Biochemist: The target is a thioredoxin family protein from Desertifilum: MHLVVIKFSSLTCATCQQMSRFDRRLVEEMGLTMVDVKMQDTATYKQYRHILLAQYPRKVGMQWPTYLVCQFPIETYQILGEISGEQQPQTFQQQLQAILALPEA

The starting minibinder, 68 residues long, is: RPRISLYLRNPGRLSAADQMRFYDLIIKLEEYQADPDGREQVRRILRELRRLARENGFDESDYVFRVD

Co-folded model of the target and the binder:
């Protein structure tokens, strides 16, 4: 089992572009893999869509980008936490650390 | 083989949820275009895409249909 950060984003989203300046670096510095899922890449989106729907079954309160911190393999994924919307780099890192520090229960 | 694509030129009026609805409809469109019996479903999906645009205040200049 391994930890993956799935970023759901849109190419037409300015916040998604701003976050891209640091998000992969910070995720990788924490030893995690980041998968970038752009809505316009429908083949990739189709592969991960069910995980986003598990977090937002009614799509209420969604913001771009949405990061889901997951435990893989994907066939038995678990969502450990969520970060969404515009974040400062330090806040993004702190939220990742908080999610990873939570006990699995 | 012809494919219909939809791109949002000015998506600032769409929430993330409505963008997800758009792209969910695009996925269904792609699936039904590949189905030899899917013509009616394609027409339904295109009507839904137009309805979603109207509900969110888009006009046709806000997105681009392409047939490849």
């Amino acid at each position: 089992m391994h930890l993956v950060v799935i970023k759901f984003s849109s190419l037409t989203c300015a916040t998604c572009q701003q976050m891209s300046r640091f998000d992969r670096r910070l995720v990788e510095e924490m030893g995690l893999t980041m998968v970038d899922v752009k809505m316009q890449d429908t083949a990739t989106y189709k592969q991960y869509r069910h995980i986003l729907l598990a977090q937002y079954p009614r799509k209420v309160g969604m913001q771009w980008p949405t990061y889901l911190v997951c435990q893989f393999p994907i066939e038995t994924y678990q969502i450990l936490g969520e970060i969404s919307g515009e974040q400062q780099p330090q806040t993004f890192q702190q939220q990742l650390q908080a999610i990873l520090a939570l006990p699995e229960a | 083989r012809p494919r219909i694509s939809l791109y949002l030129r000015n998506p600032g009026r769409l929430s993330a949820a409505d963008q997800m609805r758009f792209y969910d409809l695009i996925i269904k469109l792609e699936e039904y275009q590949a189905d030899p019996d899917g013509r009616e479903q394609v027409r339904r999906i295109l009507r839904e895409l137009r309805r979603l645009a109207r509900e969110n205040g888009f006009d046709e200049s806000d997105y681009v249909f392409r047939v490849d």

Where is the site?

Structural biologist: It spans the target's helical Thr42, Tyr45, Lys46, Arg49, Leu52 and Leu53, and its loop residues Ser10, Thr12, Met39, Gln40, Tyr56, Lys59, Met62, Gln63 and Trp64. The starting binder has no reliable placement on the target. All structures and binding changes here are computed, and none is confirmed by measurement.

Biochemist: What verdict would you give Q19R, in the binder's first helix?

Structural biologist: Unfavourable; predicted binding goes down. Neither the glutamine nor the arginine version docks convincingly, so contacts cannot say why.

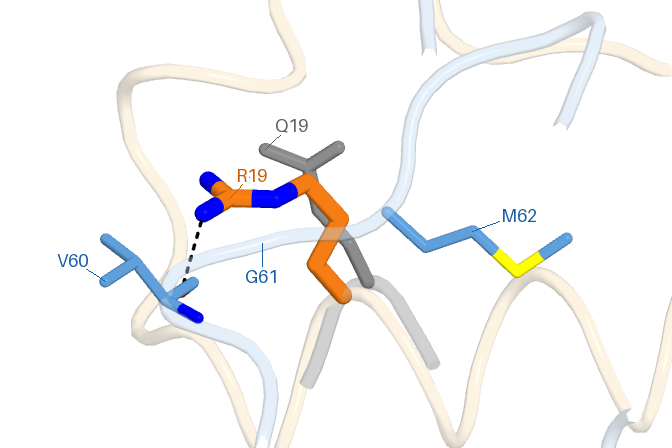
Q19R near target Val60, Gly61 and Met62, with the old binder overlaid on the new pose (old side chain gray, new orange, target blue). Only one of the repeated predictions is pictured each time, with dashes for its possible hydrogen bonds; only those that persist from model to model count as bonds in the text.

Biochemist: Gain, loss or no change from A16R/A17W?

Structural biologist: A predicted loss. Two small side chains on that helix become bulky, and the binder remains unplaced.

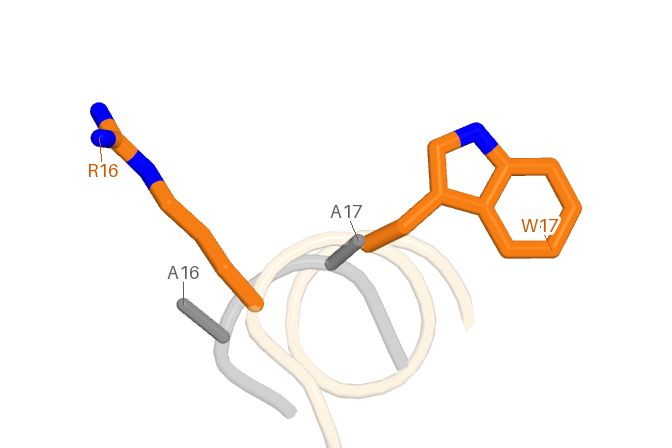
A16R/A17W in overlay, with no target residue close enough to draw.

Biochemist: Claim: L8M/P11V/Q19R/E31Q improves on the best design so far. Agree or disagree?

Structural biologist: Disagree; it is predicted to bind worse. These mutations span strand, loop and helix, with no trustworthy pose to interpret.

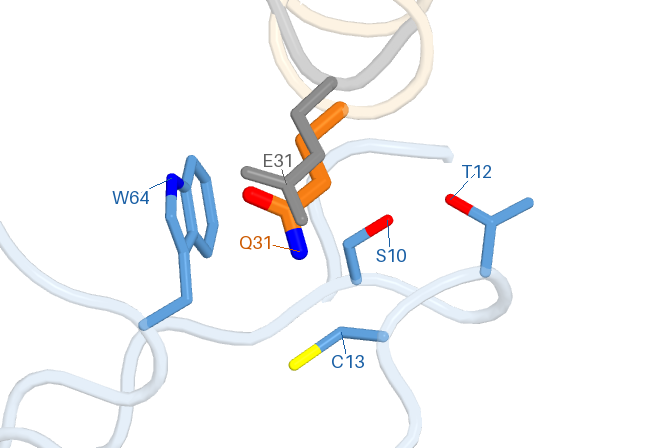
E31Q in overlay, near target Ser10, Thr12, Cys13 and Trp64.

Biochemist: How does D24M alter the interaction?

Structural biologist: The modelled interaction is diminished. The first helix loses a negative charge, but the docking is too uncertain to show why that matters.

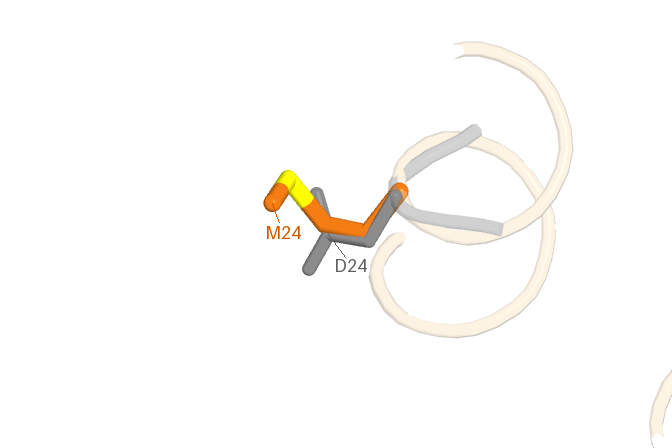
D24M in overlay, with no target residue close enough to draw.

Biochemist: Does Q19N/M20W/I26F/E31M gain affinity?

Structural biologist: No, expected affinity falls. The helix becomes more aromatic and hydrophobic without settling on a site.

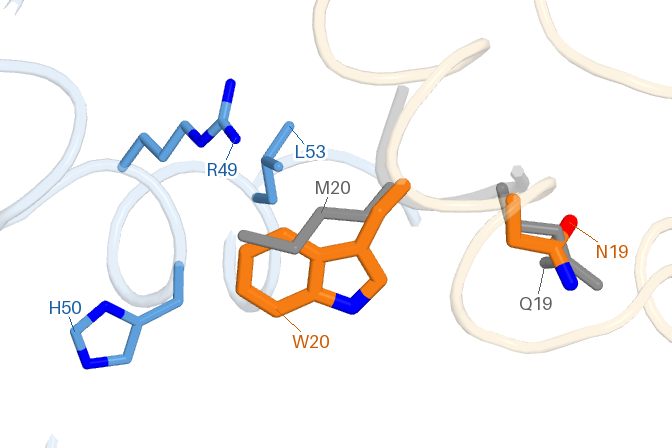
M20W and Q19N in overlay, near target Arg49, His50 and Leu53.

Biochemist: Verdict on M20V?

Structural biologist: Beneficial in the prediction, making it the best design so far. A credible pose appears, with binder Val20 against target Lys59, Met62 and Trp64. A compact hydrophobic group plausibly suits those largely nonpolar side chains, though that doesn't explain why methionine gives no pose here.

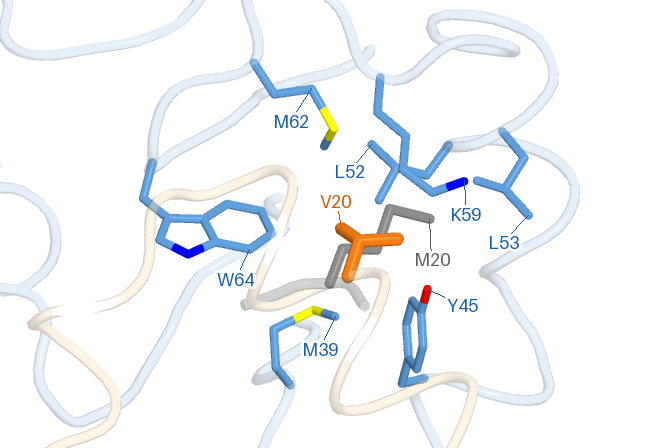
M20V among target Met39, Lys59, Met62 and Trp64.

Biochemist: How would you judge Y23F/D24Y?

Structural biologist: Favourable; predicted binding goes up, and both mutations carry forward. Binder Phe23 keeps the old tyrosine's contacts with target Met39, Gln40 and Tyr45, but loses Thr42. Binder Tyr24 rests against target Arg49, giving up the aspartate's salt bridge there and its hydrogen bond to Tyr45.

Elsewhere, the binder's Val20 backbone hydrogen-bonds to target Tyr45 and its Ile27 reaches target Thr42, while its Gly12 and Gln19 lose hydrogen bonds. These trades don't clearly explain the gain.

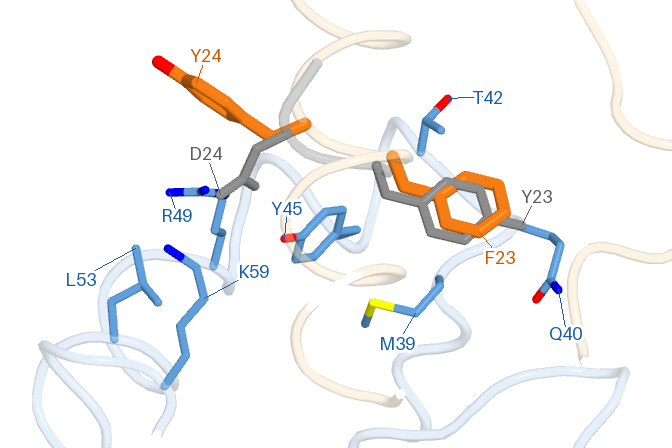
Y23F/D24Y near target Met39, Gln40, Thr42, Tyr45 and Arg49.

Biochemist: Gain, loss or no change from V20I/Y24L?

Structural biologist: A large predicted loss. The pose dissolves, along with binder Val20's nonpolar contacts and Tyr24's contact with target Arg49. Both replacements are hydrophobic, so shape may matter, but neither can be singled out.

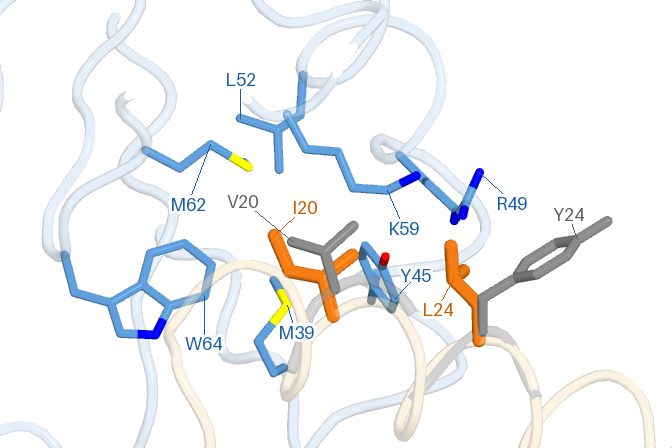
V20I/Y24L laid onto the earlier pose, near target Tyr45, Arg49, Met62 and Trp64.

Biochemist: Claim: P11D/A17G/Y24D/K28D beats the best design so far. Agree?

Structural biologist: Agreed, it is predicted to bind better and takes over. Restored binder Asp24 hydrogen-bonds to target Tyr45 and forms salt bridges with Arg49 and Lys59. Binder Asp28 also pairs with target Arg49, where lysine had no lasting contact.

Binder Asp11, in a loop, and Gly17 only graze the target, whereas proline and alanine lay against its Thr12 and Lys59, respectively. Matching the target's positive charges probably helps, although no mutation is isolated.

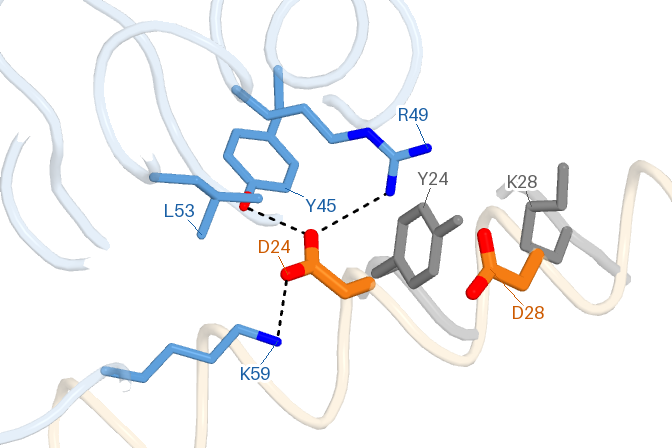
Y24D and K28D near target Tyr45, Arg49 and Lys59.

Biochemist: What does I27Q do to the interaction?

Structural biologist: It is greatly diminished in the model, with no dependable pose left. Binder Ile27 lies against target Tyr45, Lys46 and Arg49. The ring and the hydrocarbon stems of those charged residues probably make a poor home for an amide.

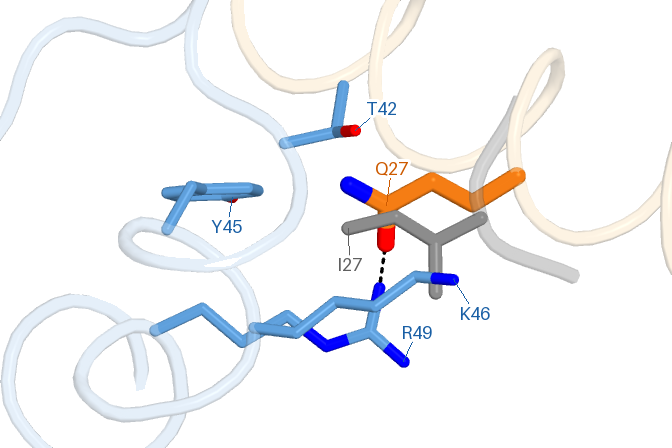
I27Q near target Thr42, Tyr45, Lys46 and Arg49.

Biochemist: Is I27M a gain-of-affinity mutation?

Structural biologist: No, predicted affinity drops sharply. Binder Met27 keeps target Tyr45 and Lys46 but exchanges Arg49 for Thr42. Hydrophobicity alone seems insufficient; isoleucine's branched, less flexible shape may fit better.

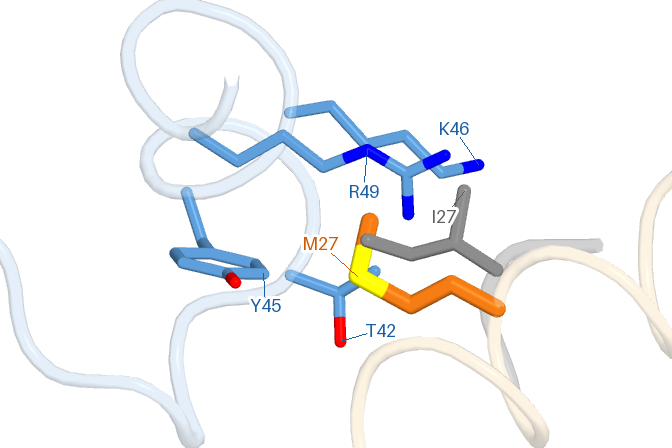
I27M near target Thr42, Tyr45, Lys46 and Arg49.

Biochemist: Verdict on F23Y?

Structural biologist: Beneficial, by prediction, so it stays. In the current design binder Phe23 touches target Met39, Gln40 and Thr42; tyrosine keeps these and adds Tyr45. Binder Asp11 also gains a hydrogen bond to target Gln40. Tyrosine may seat the binder better on this partly polar patch, and the earlier paired gain need not have come from phenylalanine.

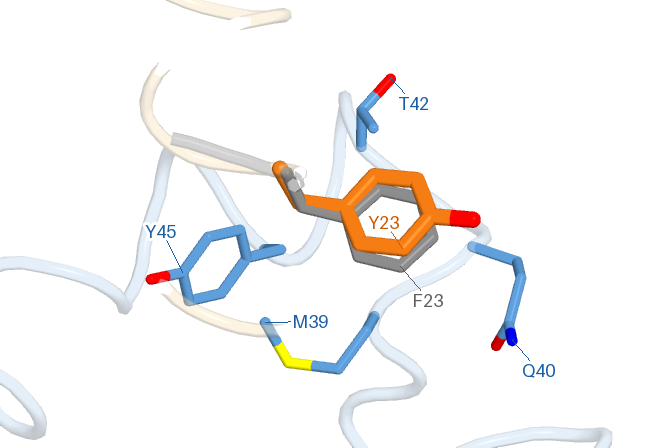
F23Y near target Met39, Gln40, Thr42 and Tyr45.

Biochemist: What verdict would you give V20M/E31D?

Structural biologist: Favourable; computed binding rises, giving a new best design so far. Binder Met20 retains valine's contacts with target Leu52, Lys59 and Met62, drops Met39 and Trp64, and reaches Leu53. Binder Asp31 forms a salt bridge with target Lys46, where glutamate had no steady partner.

Either mutation could be responsible. Methionine is the starting residue, so its value may depend on the rest of the interface.

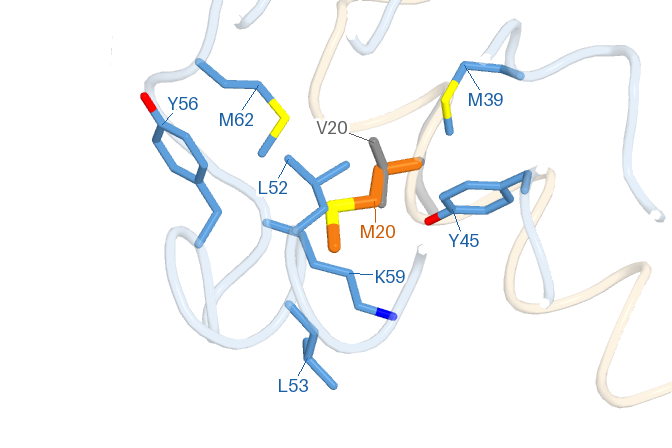
V20M near target Leu52, Leu53, Lys59 and Met62.

Biochemist: Gain, loss or no change from D11E?

Structural biologist: A predicted loss. Binder Asp11 hydrogen-bonds to target Thr12 and Gln40, while glutamate keeps the Gln40 bond and merely touches Thr12. A backbone hydrogen bond between binder Asp24 and target Arg49 also goes. With charge unchanged, the extra length is the likely problem.

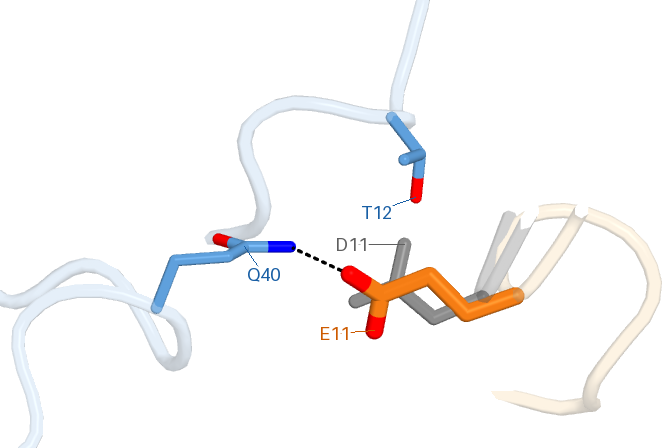
D11E near target Thr12 and Gln40.

Biochemist: Claim: A16V/D28E improves on the best design so far. Agree?

Structural biologist: Disagree; it is predicted to bind far worse. Binder Val16 touches target Met62, Gln63 and Trp64, as alanine does, but Glu28 loses the salt bridge to target Arg49. Despite new contacts elsewhere, binder Gln19 also loses its hydrogen bonds to target Ser10 and Thr12. Valine's bulk may shift the helix, or glutamate may misplace the charge.

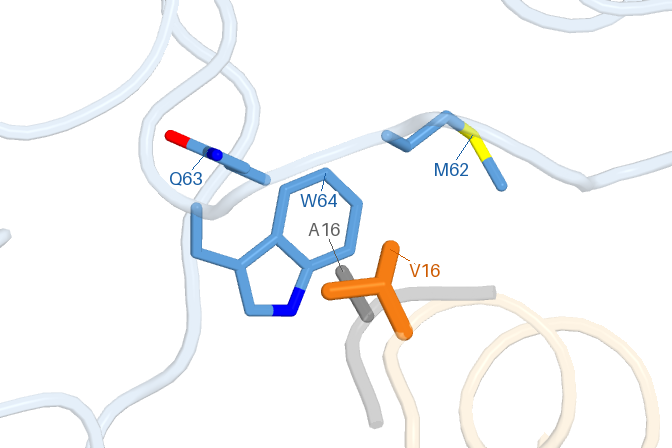
A16V near target Met62, Gln63 and Trp64.

Biochemist: How does A16R/I27K alter the interaction?

Structural biologist: The predicted interaction is greatly diminished, and the placement becomes unreliable. Arginine may crowd the target loop that binder Ala16 rests on, while lysine replaces Ile27 with a positive charge beside target Lys46 and Arg49. Either could be costly.

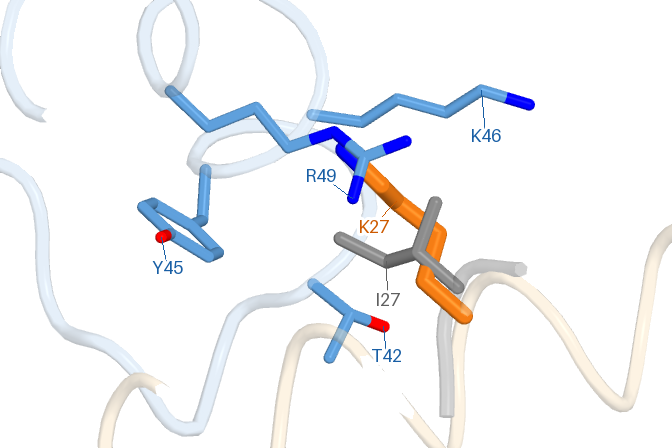
I27K laid onto the earlier pose, near target Tyr45, Lys46 and Arg49.

Biochemist: Does Y23L/D24E gain affinity?

Structural biologist: No, expected affinity falls steeply. Binder Leu23 keeps target Met39 and Tyr45 but loses Gln40 and Thr42. Binder Glu24 still bonds to target Tyr45 and Arg49, but loses the Lys59 salt bridge and the backbone hydrogen bond. Binder Asp28 and Gln19 lose polar contacts too. The ring's breadth and aspartate's short reach may both matter.

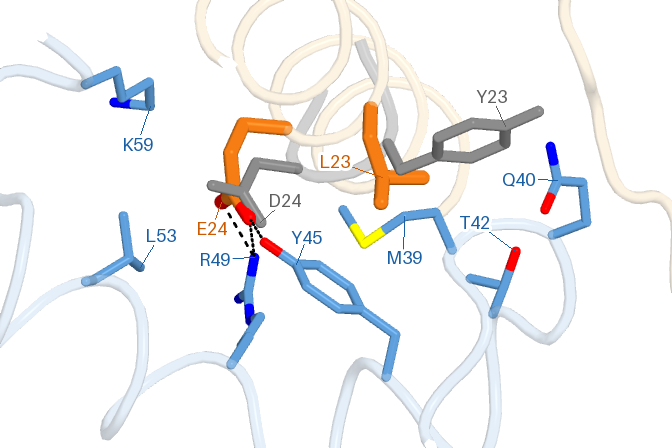
Y23L/D24E near target Met39, Gln40, Thr42, Tyr45, Arg49 and Lys59.

Biochemist: Verdict on D11S/Q19T/M20I/I27Q?

Structural biologist: Strongly detrimental in the prediction, leaving no credible pose. The mutations replace the binder's hydrogen-bonding Asp11 and Gln19 and its nonpolar Met20 and Ile27. I27Q alone is very damaging in an earlier design, so the others cannot be judged separately.

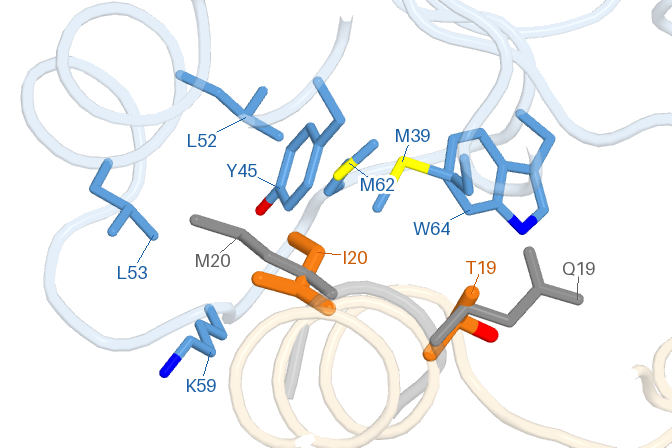
M20I and Q19T near target Leu52, Leu53, Lys59, Met62 and Trp64.

Biochemist: Which design comes out best overall?

Structural biologist: The V20M/E31D mutant: RPRISLYLRNDGRLSAGDQMRFYDLIIDLEDYQADPDGREQVRRILRELRRLARENGFDESDYVFRVD

It has a confident modelled interface and is predicted to bind far better than the start. With positions 20, 23 and 24 back to their original residues, its net mutations are P11D/A17G/K28D/E31D.

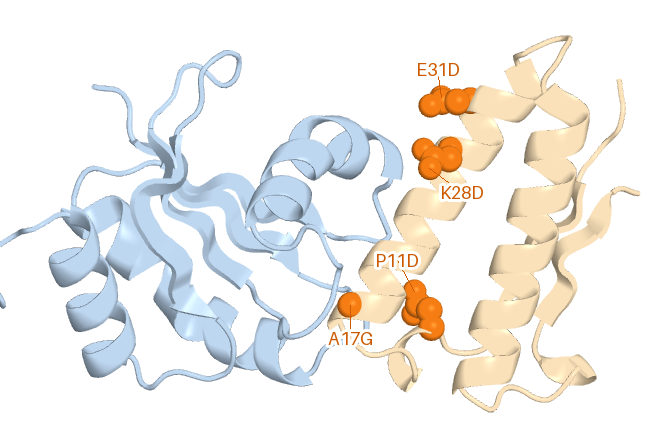
The final complex, target pale blue and binder pale orange, with side chains that differ from the start as orange spheres.

Biochemist: So what does this target want from a binder?

Structural biologist: The predictions favour a helix combining fitted nonpolar contacts with short acidic side chains. Binder Asp24, Asp28 and Asp31 meet the target's basic patch of Lys46, Arg49 and Lys59. Binder Ile27 lies on target Tyr45 and its neighbours, and Tyr23 covers target Met39, Gln40, Thr42 and Tyr45. Position 20 suits methionine or valine, depending on context, against target Leu52, Lys59 and Met62.

At the target's loops, the favoured design has small Ala16 beside Met62, Gln63 and Trp64. Its Asp11 hydrogen-bonds to target Thr12 and Gln40, and its Gln19 to target Ser10, Thr12 and Trp64.

The predictions argue most directly against glutamine or methionine at binder position 27 and glutamate at 11. Bulk at 16, isoleucine at 20, leucine at 23, glutamate at 24 or 28, and lysine at 27 also look risky, though each appears only alongside other mutations.